# Shaping a nanobody against ribosomal protein uL23

The surface this nanobody covers on large ribosomal subunit protein uL23 brings together the N-terminal segment, parts of two helices and the C-terminal tail.

Target sequence: MTFHPTRVIIKPYVTEKTLLLIEKENKLTFIIRRDATKTQVKNAIERLFNVEVEQVNTYITKYGKKAIVKLKKGYSAEEVGMRLGIF

Starting nanobody: QVQLQESGGGLVQPGGSLRLSCAASGFTFSNYQMSWVRQAPGEGREWVSSINHETGIKYYADSVKGRFTIARDNVKNTLYLLMDSLKSDDTAVYYCARLDFDPGISLSWGQGTQVTVSS

Folding the sequences together gives this model.
């Protein structure tokens, strides 16, 4: 069986800065589809990882649309990073 | 087509051990990080463990660390979960899972294998 969480989220976006966001601010960063909304990103992350999302901020760069996703207290962005193979 | 077949579940006493297996086909197994997830009755899916295909680094949820061991055999295209010191809280259906990022994030899993820890 295959689960496609609306194909909203393309992949994790990993840089030195985004790794610090995981550690210091409990935030994960993703490349997302350009037509993806904040609500779609929130729902996709919550379903995929069984977590609760506190906040989503999106922004567009010349290399694509990105989302910064903050997890609610009680959920660890570091643990999700391990599940994603970021580390 | 991705196919994952879990096996090795069963009924076991607290403190017991089980070895789960997952036979993979329809993709190049060695190119993917593999995971175990589980789902207890009335609950959402819980991540259990992952193993990276490139580094071989193993990751565990805090609830299973020190008790479970993930392993893979890229020749046999098989993922394993060795479960020791089982507790009633480990009762769940266990799924072998592949996380893929091309053309977008997706999760594939098998039919699952039931593990029941009962005194």
């Amino acid at each position: 069986m295959t689960f496609h969480p609306t194909r909203v989220i393309i992949k994790p976006y990993v840089t030195e800065k985004t790794l610090l966001l995981i550690e210091k601010e409990n935030k994960l960063t993703f490349i997302i589809r350009r037509d993806a909304t904040k609500t779609q990103v929130k729902n996709a992350i919550e379903r995929l990882f069984n977590v609760e999302v506190e906040q989503v901020n999106t922004y567009i760069t010349k290399y694509g649309k990105k989302a910064i996703v903050k997890l609610k207290k009680g959920y660890s962005a570091e643990e999700v990073g391990m599940r994603l193979g970021i580390f | 087509q991705v196919q994952l077949q879990e096996s090795g579940g069963g009924l076991v006493q607290p403190g017991g051990s089980l070895r789960l297996s997952c036979a993979a086909s329809g993709f190049t197994f060695s190119n993917y990080q593999m995971s175990w997830v589980r789902q207890a009755p009335g609950e959402g899916r819980e991540w259990v463990s992952s193993i990276n295909h490139e580094t071989g680094i193993k990751y565990y949820a805090d609830s299973v660390k020190g008790r479970f061991t993930i392993a893979r055999d890229n020749v046999k295209n098989t993922l394993y979960l060795l479960m020791d010191s089982l507790k009633s809280d480990d009762t769940a259906v266990y799924y072998c899972a592949r996380l893929d990022f091309d053309p977008g994030i997706s999760l594939s899993w098998g039919q699952g294998t039931q593990v029941t820890v009962s005194s």

All structures and binding effects here are computed predictions, and none has been measured. Numbering runs sequentially along each chain, not by an antibody scheme. Every replacement is in the nanobody, and each mutant is compared with the working design, the best so far.

## 1. F101E

Is there any binding benefit from F101E in CDR3, where the starting model is too uncertain to show what Phe101 touches? None; it is a predicted liability. The mutant cannot be placed reliably either, so contacts cannot explain the cost of trading a ring for a charge.

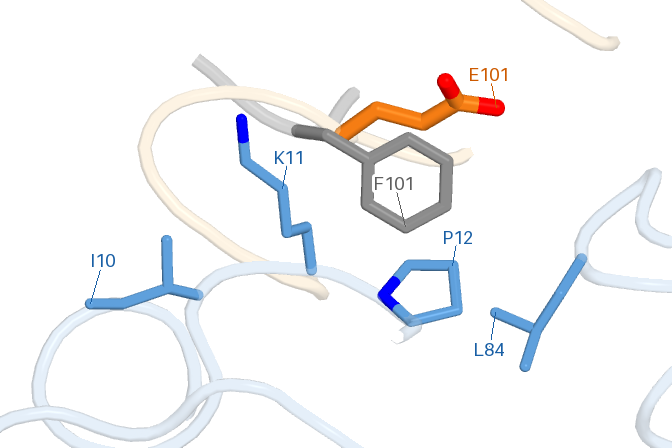
F101E, with the old side chain gray, the new one orange, and target Ile10, Lys11, Pro12 and Leu84 blue. In every panel, a dashed line is a polar contact in that particular model; some don't hold up in repeat predictions, and the text doesn't count them.

## 2. P103D+I105L+L107I

Would P103D+I105L+L107I, at CDR3 positions with unknown contacts, mature affinity? No, it erodes predicted affinity. An acid replaces rigid proline and two hydrophobic side chains change branching, but no dependable structure reveals which matters.

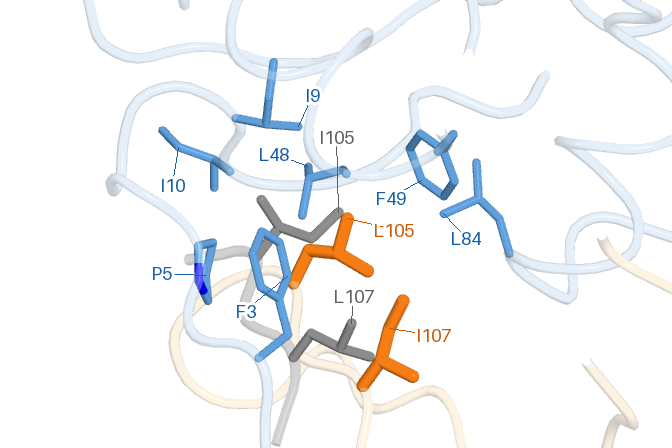
I105L and L107I with target Phe3, Pro5, Ile9, Ile10, Leu48, Phe49 and Leu84.

## 3. L99V+L107I

Does L99V+L107I, replacing two CDR3 leucines without established partners, make the nanobody bind better? No, it is predicted to bind worse. Both new side chains branch closer to the backbone, though the uncertain model offers no explanation.

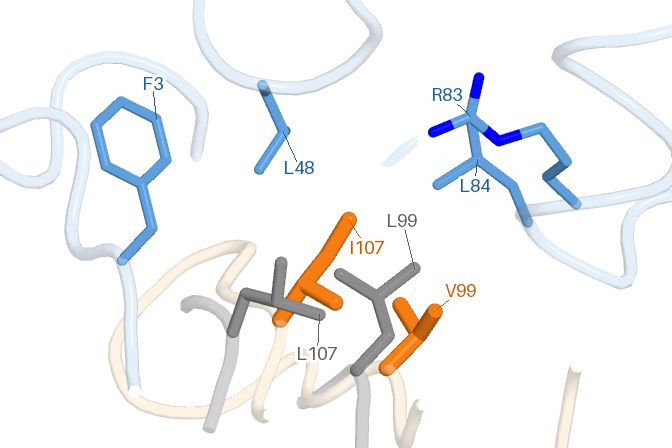
L99V+L107I with target Phe3, Leu48, Arg83 and Leu84.

## 4. L99V+P103D

With Leu99 and Pro103 unplaced on the target, would L99V+P103D be a gain or a loss? A predicted loss. The binding geometry stays unresolved, as does the cause.

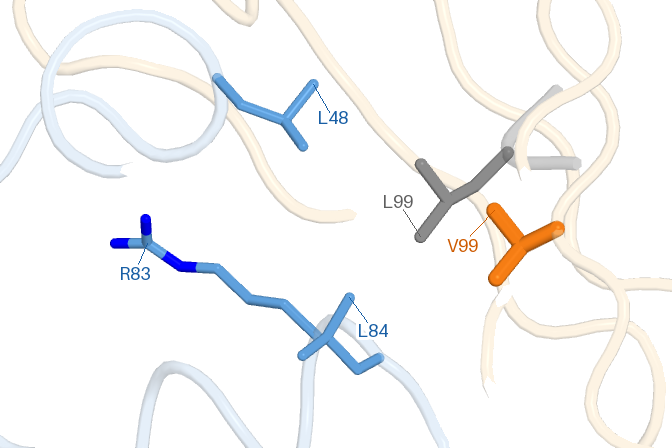
L99V with target Leu48, Arg83 and Leu84.

## 5. L99V+F101Y+L107I

Does L99V+F101Y+L107I, again at residues without known contacts, compromise binding? Yes, predicted binding suffers. Tyrosine adds a hydroxyl, but there is no trustworthy complex in which to interpret it. The starting nanobody remains the working design.

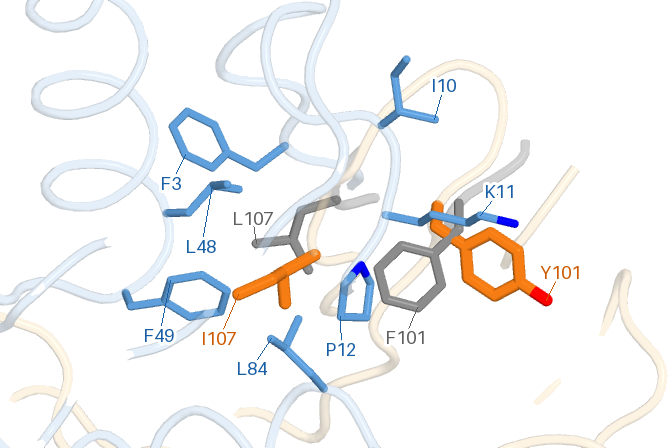
F101Y and L107I with target Phe3, Ile10, Lys11, Pro12, Leu48, Phe49 and Leu84.

## 6. D100S+I105L

Does any benefit come from D100S+I105L, where the partners of Asp100 and Ile105 in CDR3 are unknown? Yes, a predicted benefit, and this becomes the working design.

A credible complex emerges. Leu105 forms backbone-to-backbone hydrogen bonds with target Thr6 and Ile10 and rests against Ile9 and Leu48, while Ser100 makes no consistent contact. Leucine may fit this hydrophobic patch better, and removing a charge may help, but neither replacement is tested alone.

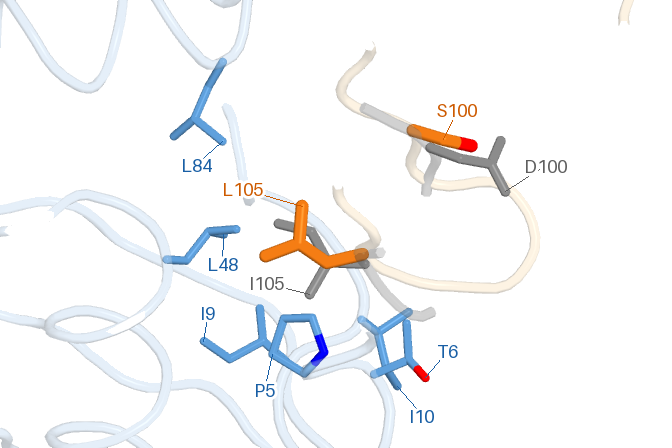
D100S+I105L with target Pro5, Thr6, Ile9, Ile10, Leu48 and Leu84.

## 7. Q33D

Gln33 in CDR1 hydrogen-bonds to the backbone of target Met82 and Arg83. Would Q33D count as affinity maturation? No, predicted affinity falls sharply, and the nanobody loses its defined placement. A carboxylate probably sits poorly near the target's backbone carbonyls.

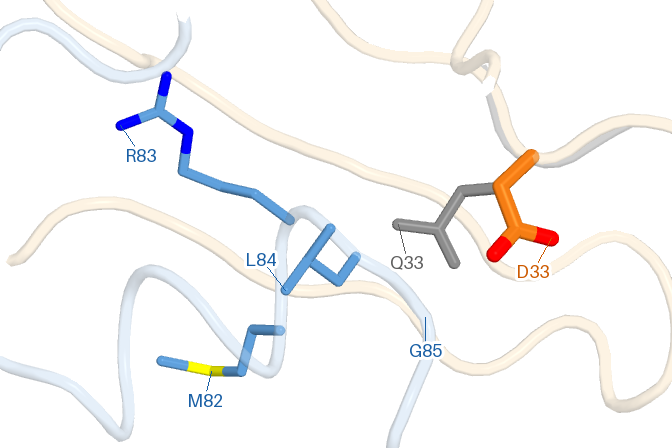
Q33D, overlaid on the earlier design's pose, with target Met82, Arg83, Leu84 and Gly85.

## 8. Q33V+S100D

Does Q33V+S100D improve binding, given that Gln33 bonds to the target backbone and Ser100 has no regular partner? No, computed binding is far worse. The complex becomes uncertain. Restoring the acid at 100 may be responsible, but this pair cannot separate the effects.

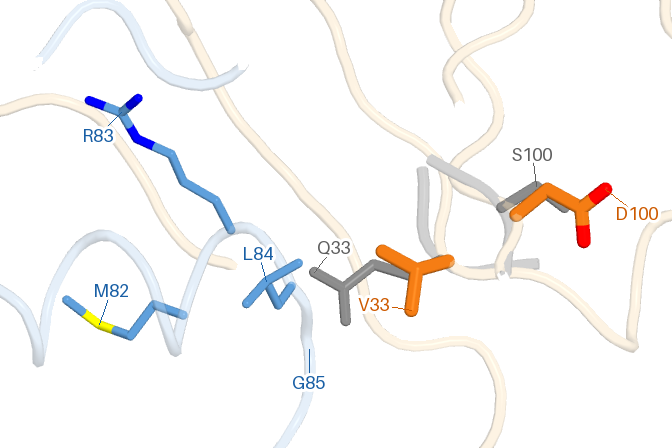
Q33V+S100D with target Met82, Arg83, Leu84 and Gly85.

## 9. Q33V+L107T

Leu107 pairs its backbone with target Phe3, while Gln33 reaches target Met82 and Arg83. Is Q33V+L107T a gain or a loss? A large predicted loss, with no reliable placement. Threonine may be too small and polar for position 107, although its effect is not isolated.

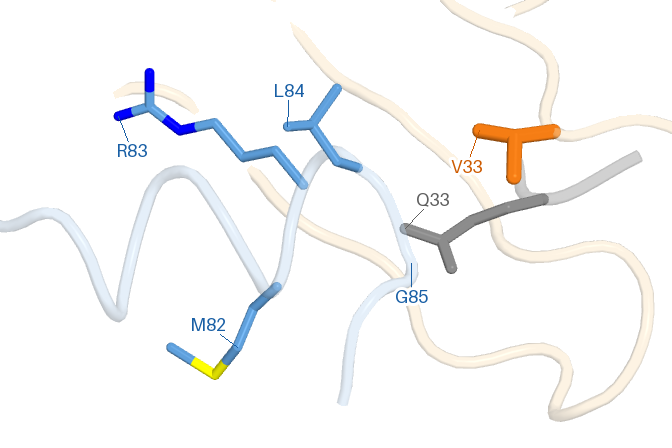
Q33V with target Met82, Arg83, Leu84 and Gly85.

## 10. L105S

Leu105 lies against target Ile9 and Leu48 and bonds to the backbone of Thr6 and Ile10. Does L105S compromise binding? Yes, severely in the prediction, and no clear binding mode survives. Serine could still offer backbone bonds, so the missing hydrophobic bulk is the likely cause.

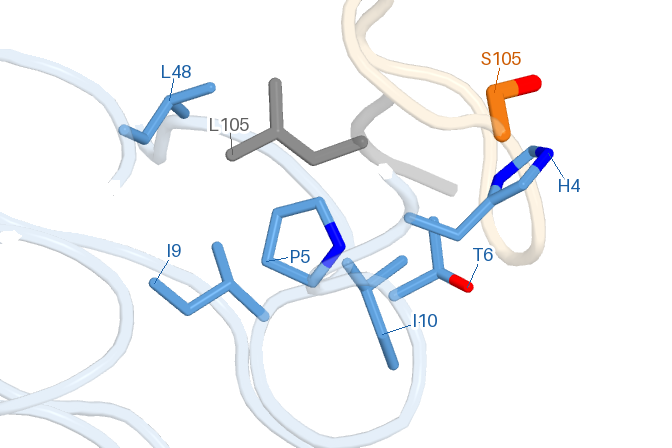
L105S, overlaid on the earlier design's pose, with target His4, Pro5, Thr6, Ile9, Ile10 and Leu48.

## 11. F101W

Phe101 nestles against target Lys11, Pro12 and Leu84. Is there any benefit from F101W? None; it is a computed liability. The mutant's contacts are uncertain, but the larger indole may not fit where a phenyl ring does.

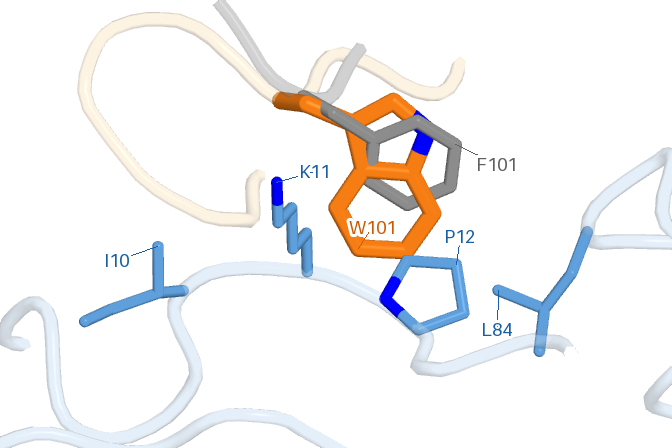
F101W with target Ile10, Lys11, Pro12 and Leu84.

## 12. L99V+P103D+L107I

Leu99 leans on target Leu84, Pro103 has no consistent partner, and Leu107 pairs with the backbone of target Phe3. Would L99V+P103D+L107I mature affinity? Yes, predicted affinity rises, and all three replacements are carried forward.

Val99 only grazes target Arg83 and Leu84. Asp103 forms a salt bridge with target Arg7 and a backbone hydrogen bond to His4. Ile107 keeps the backbone pairing and adds packing against target Leu48. Elsewhere, Leu105 reaches target Leu84, and Gln33 loses its bond to target Arg83.

Better hydrophobic seating of CDR3 may explain the gain, though no single replacement can claim it. All three appeared in losing mutants of the starting nanobody, suggesting that context matters.

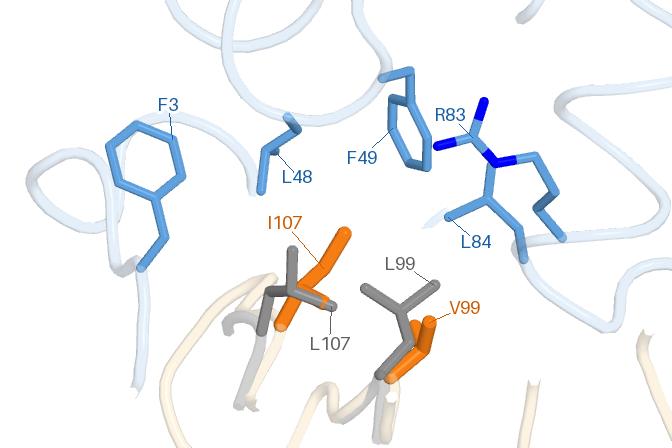
L99V and L107I with target Phe3, Leu48, Phe49, Arg83 and Leu84.

## 13. Q33V

Gln33 now hydrogen-bonds only to the backbone of target Met82. Does Q33V alone make binding better? Yes, predicted binding goes up, and Val33 joins the working design.

Valine lightly brushes target Met82 through Gly85. Val99 settles against target Leu84, while nanobody Tyr59 loses its bond to the backbone of target Phe87. A compact nonpolar residue may let its neighbours pack better. The earlier Q33V losses could reflect the accompanying replacements or the older CDR3.

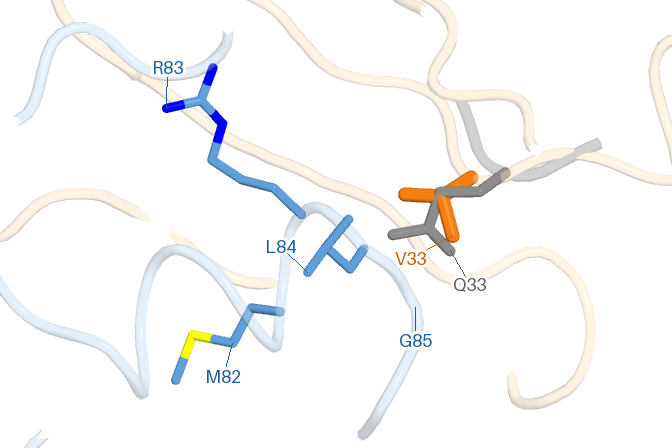
Q33V with target Met82, Arg83, Leu84 and Gly85.

## 14. D103Y+G104I

Asp103 engages target His4 and Arg7, and Gly104 skims target His4, Ile9 and Ile10. Would D103Y+G104I be a gain or a loss? Neither, by prediction, so the working design stands.

Tyr103 gives up the salt bridge and just reaches target Ile10, while Ile104 meets target Arg7 and Ile9. Leu105 gains a backbone bond with target Ile10, and Val99 loses its packing against target Leu84. These shifts may balance out or may each matter little.

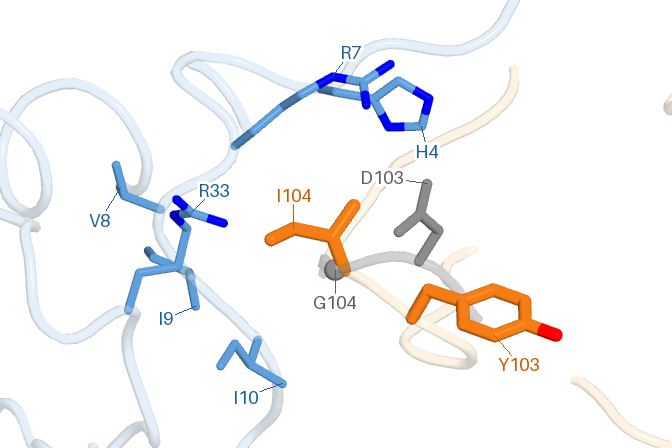
D103Y+G104I with target His4, Arg7, Val8, Ile9, Ile10 and Arg33.

## 15. S50W+V99D

Ser50 in CDR2 grazes target Met82 and Arg83, and Val99 rests on target Leu84. Does S50W+V99D compromise binding? Yes, predicted binding drops steeply, leaving no dependable complex. Crowding by tryptophan, a charge beside a hydrophobic residue, or both could be responsible.

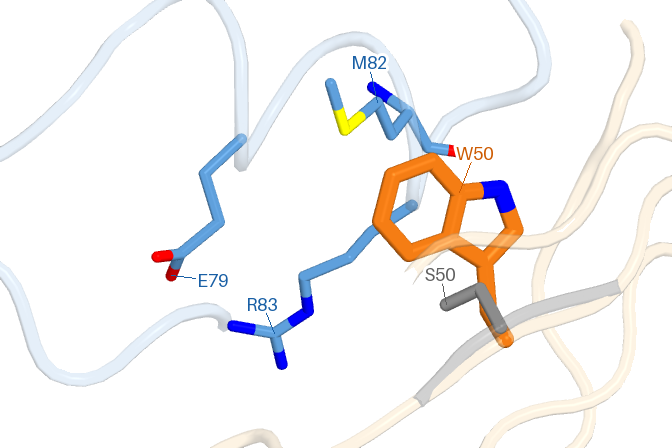
S50W, overlaid on the earlier design's pose, with target Glu79, Met82 and Arg83.

## 16. S50Q+G104L+S108T

Ser50 and Gly104 make only glancing contacts, while Ser108 touches and hydrogen-bonds to target Thr2. Does S50Q+G104L+S108T bring any benefit? None; it is a major predicted liability.

Gln50 bonds to the backbone of target Met82 and lies against Arg83. Leu104 meets target Arg7, Ile10 and Arg33, and Leu105 gains a backbone bond with target Ile10. However, Thr108 touches target Thr2 without the hydrogen bond, Asp103 loses packing with target Arg7, and both Leu105 and Ile107 leave target Phe49. The new contacts seem to come at the expense of more valuable ones.

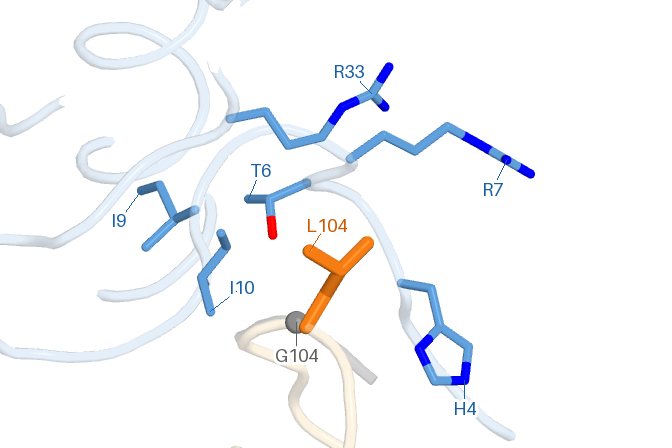
G104L with target His4, Thr6, Arg7, Ile9, Ile10 and Arg33.

## 17. V33A+V99I

Val33 brushes target Met82 through Gly85, and Val99 sits against target Leu84. Would V33A+V99I mature affinity? No, computed affinity declines.

Ala33 grazes only target Gly85. Ile99 contacts target Phe49, Arg83 and Leu84, but Ile107 loses its hold on that phenylalanine. Ile99 may displace it, or alanine may be too small.

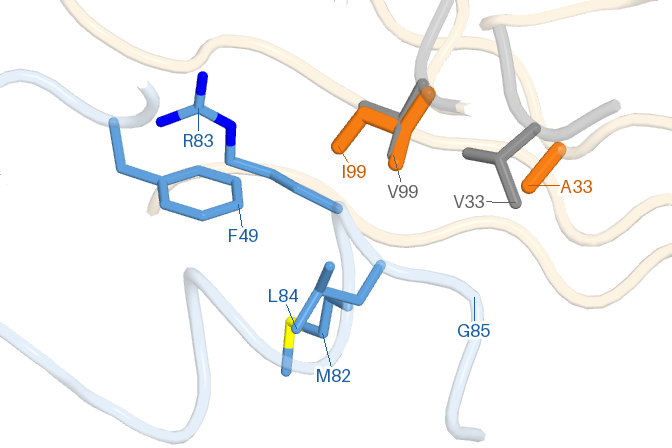
V33A+V99I with target Phe49, Met82, Arg83, Leu84 and Gly85.

## 18. F101I+I107M

Phe101 covers target Lys11, Pro12 and Leu84, while Ile107 engages target Phe3, Leu48 and Phe49. Does F101I+I107M improve binding? No, it is expected to bind far worse, and its placement is unclear. Both replacements are hydrophobic, so shape probably matters at one or both sites.

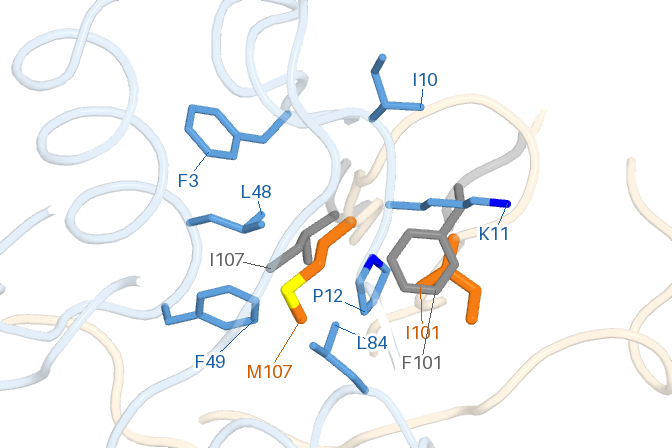
F101I+I107M with target Phe3, Ile10, Lys11, Pro12, Leu48, Phe49 and Leu84.

## 19. D103L

Asp103 has a salt bridge with target Arg7 and a backbone bond to His4. Does D103L compromise binding? No, predicted binding is intact but no better, so Asp103 stays. Leu103 merely skims target Arg7, suggesting that the salt bridge is dispensable.

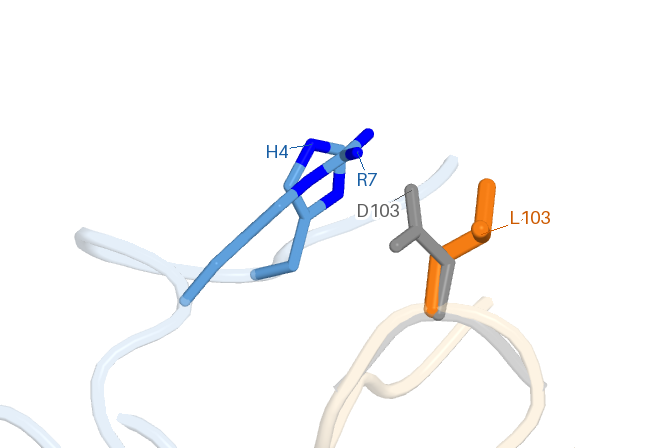
D103L with target His4 and Arg7.

## What this target wants from a binder

The best design carries Q33V+L99V+D100S+P103D+I105L+L107I. It has a confidently modelled interface and is predicted to bind far better than the starting nanobody.

Final sequence: QVQLQESGGGLVQPGGSLRLSCAASGFTFSNYVMSWVRQAPGEGREWVSSINHETGIKYYADSVKGRFTIARDNVKNTLYLLMDSLKSDDTAVYYCARVSFDDGLSISWGQGTQVTVSS

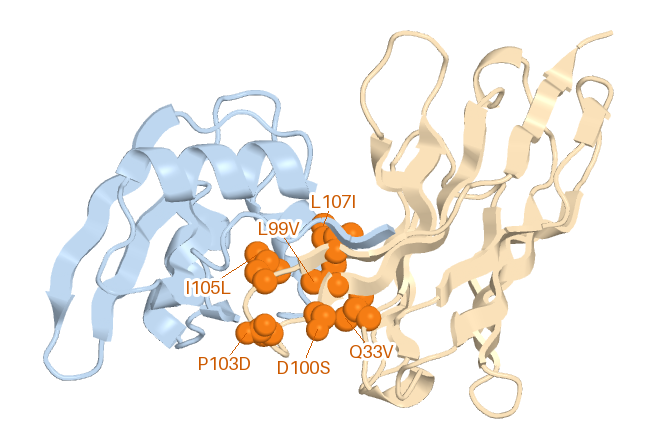
The final complex, with the target pale blue, the nanobody pale orange, and side chains that differ from the start as orange spheres.

The predictions favor a binder that pairs its backbone with the target's N-terminal segment while covering the adjacent hydrophobic patch. Nanobody Leu105, Ile107 and framework Trp109 bond to the backbone of target Ile9, Phe3 and Met1, respectively, and Ser108 hydrogen-bonds to target Thr2. Around this core, nanobody Arg45 bonds to target Asn50, while nanobody Trp47, Asn52 and Tyr59 hold the target's C-terminal helix and tail.

The favored side chains are branched and hydrophobic at 105 and 107, against target Leu48 and Phe49, with phenylalanine at 101 and compact valines at 33 and 99 near target Leu84. Small residues at 50 and 100 also appear suitable, though they are tested only in combinations. Position 103 is permissive, even though it can form a salt bridge.

The predictions argue against an acid at 33, a small polar residue at 105 and tryptophan at 101. Combined replacements also cast doubt on acids at 99 or 100, and on added bulk that wins new contacts while drawing CDR3 away from target Phe49.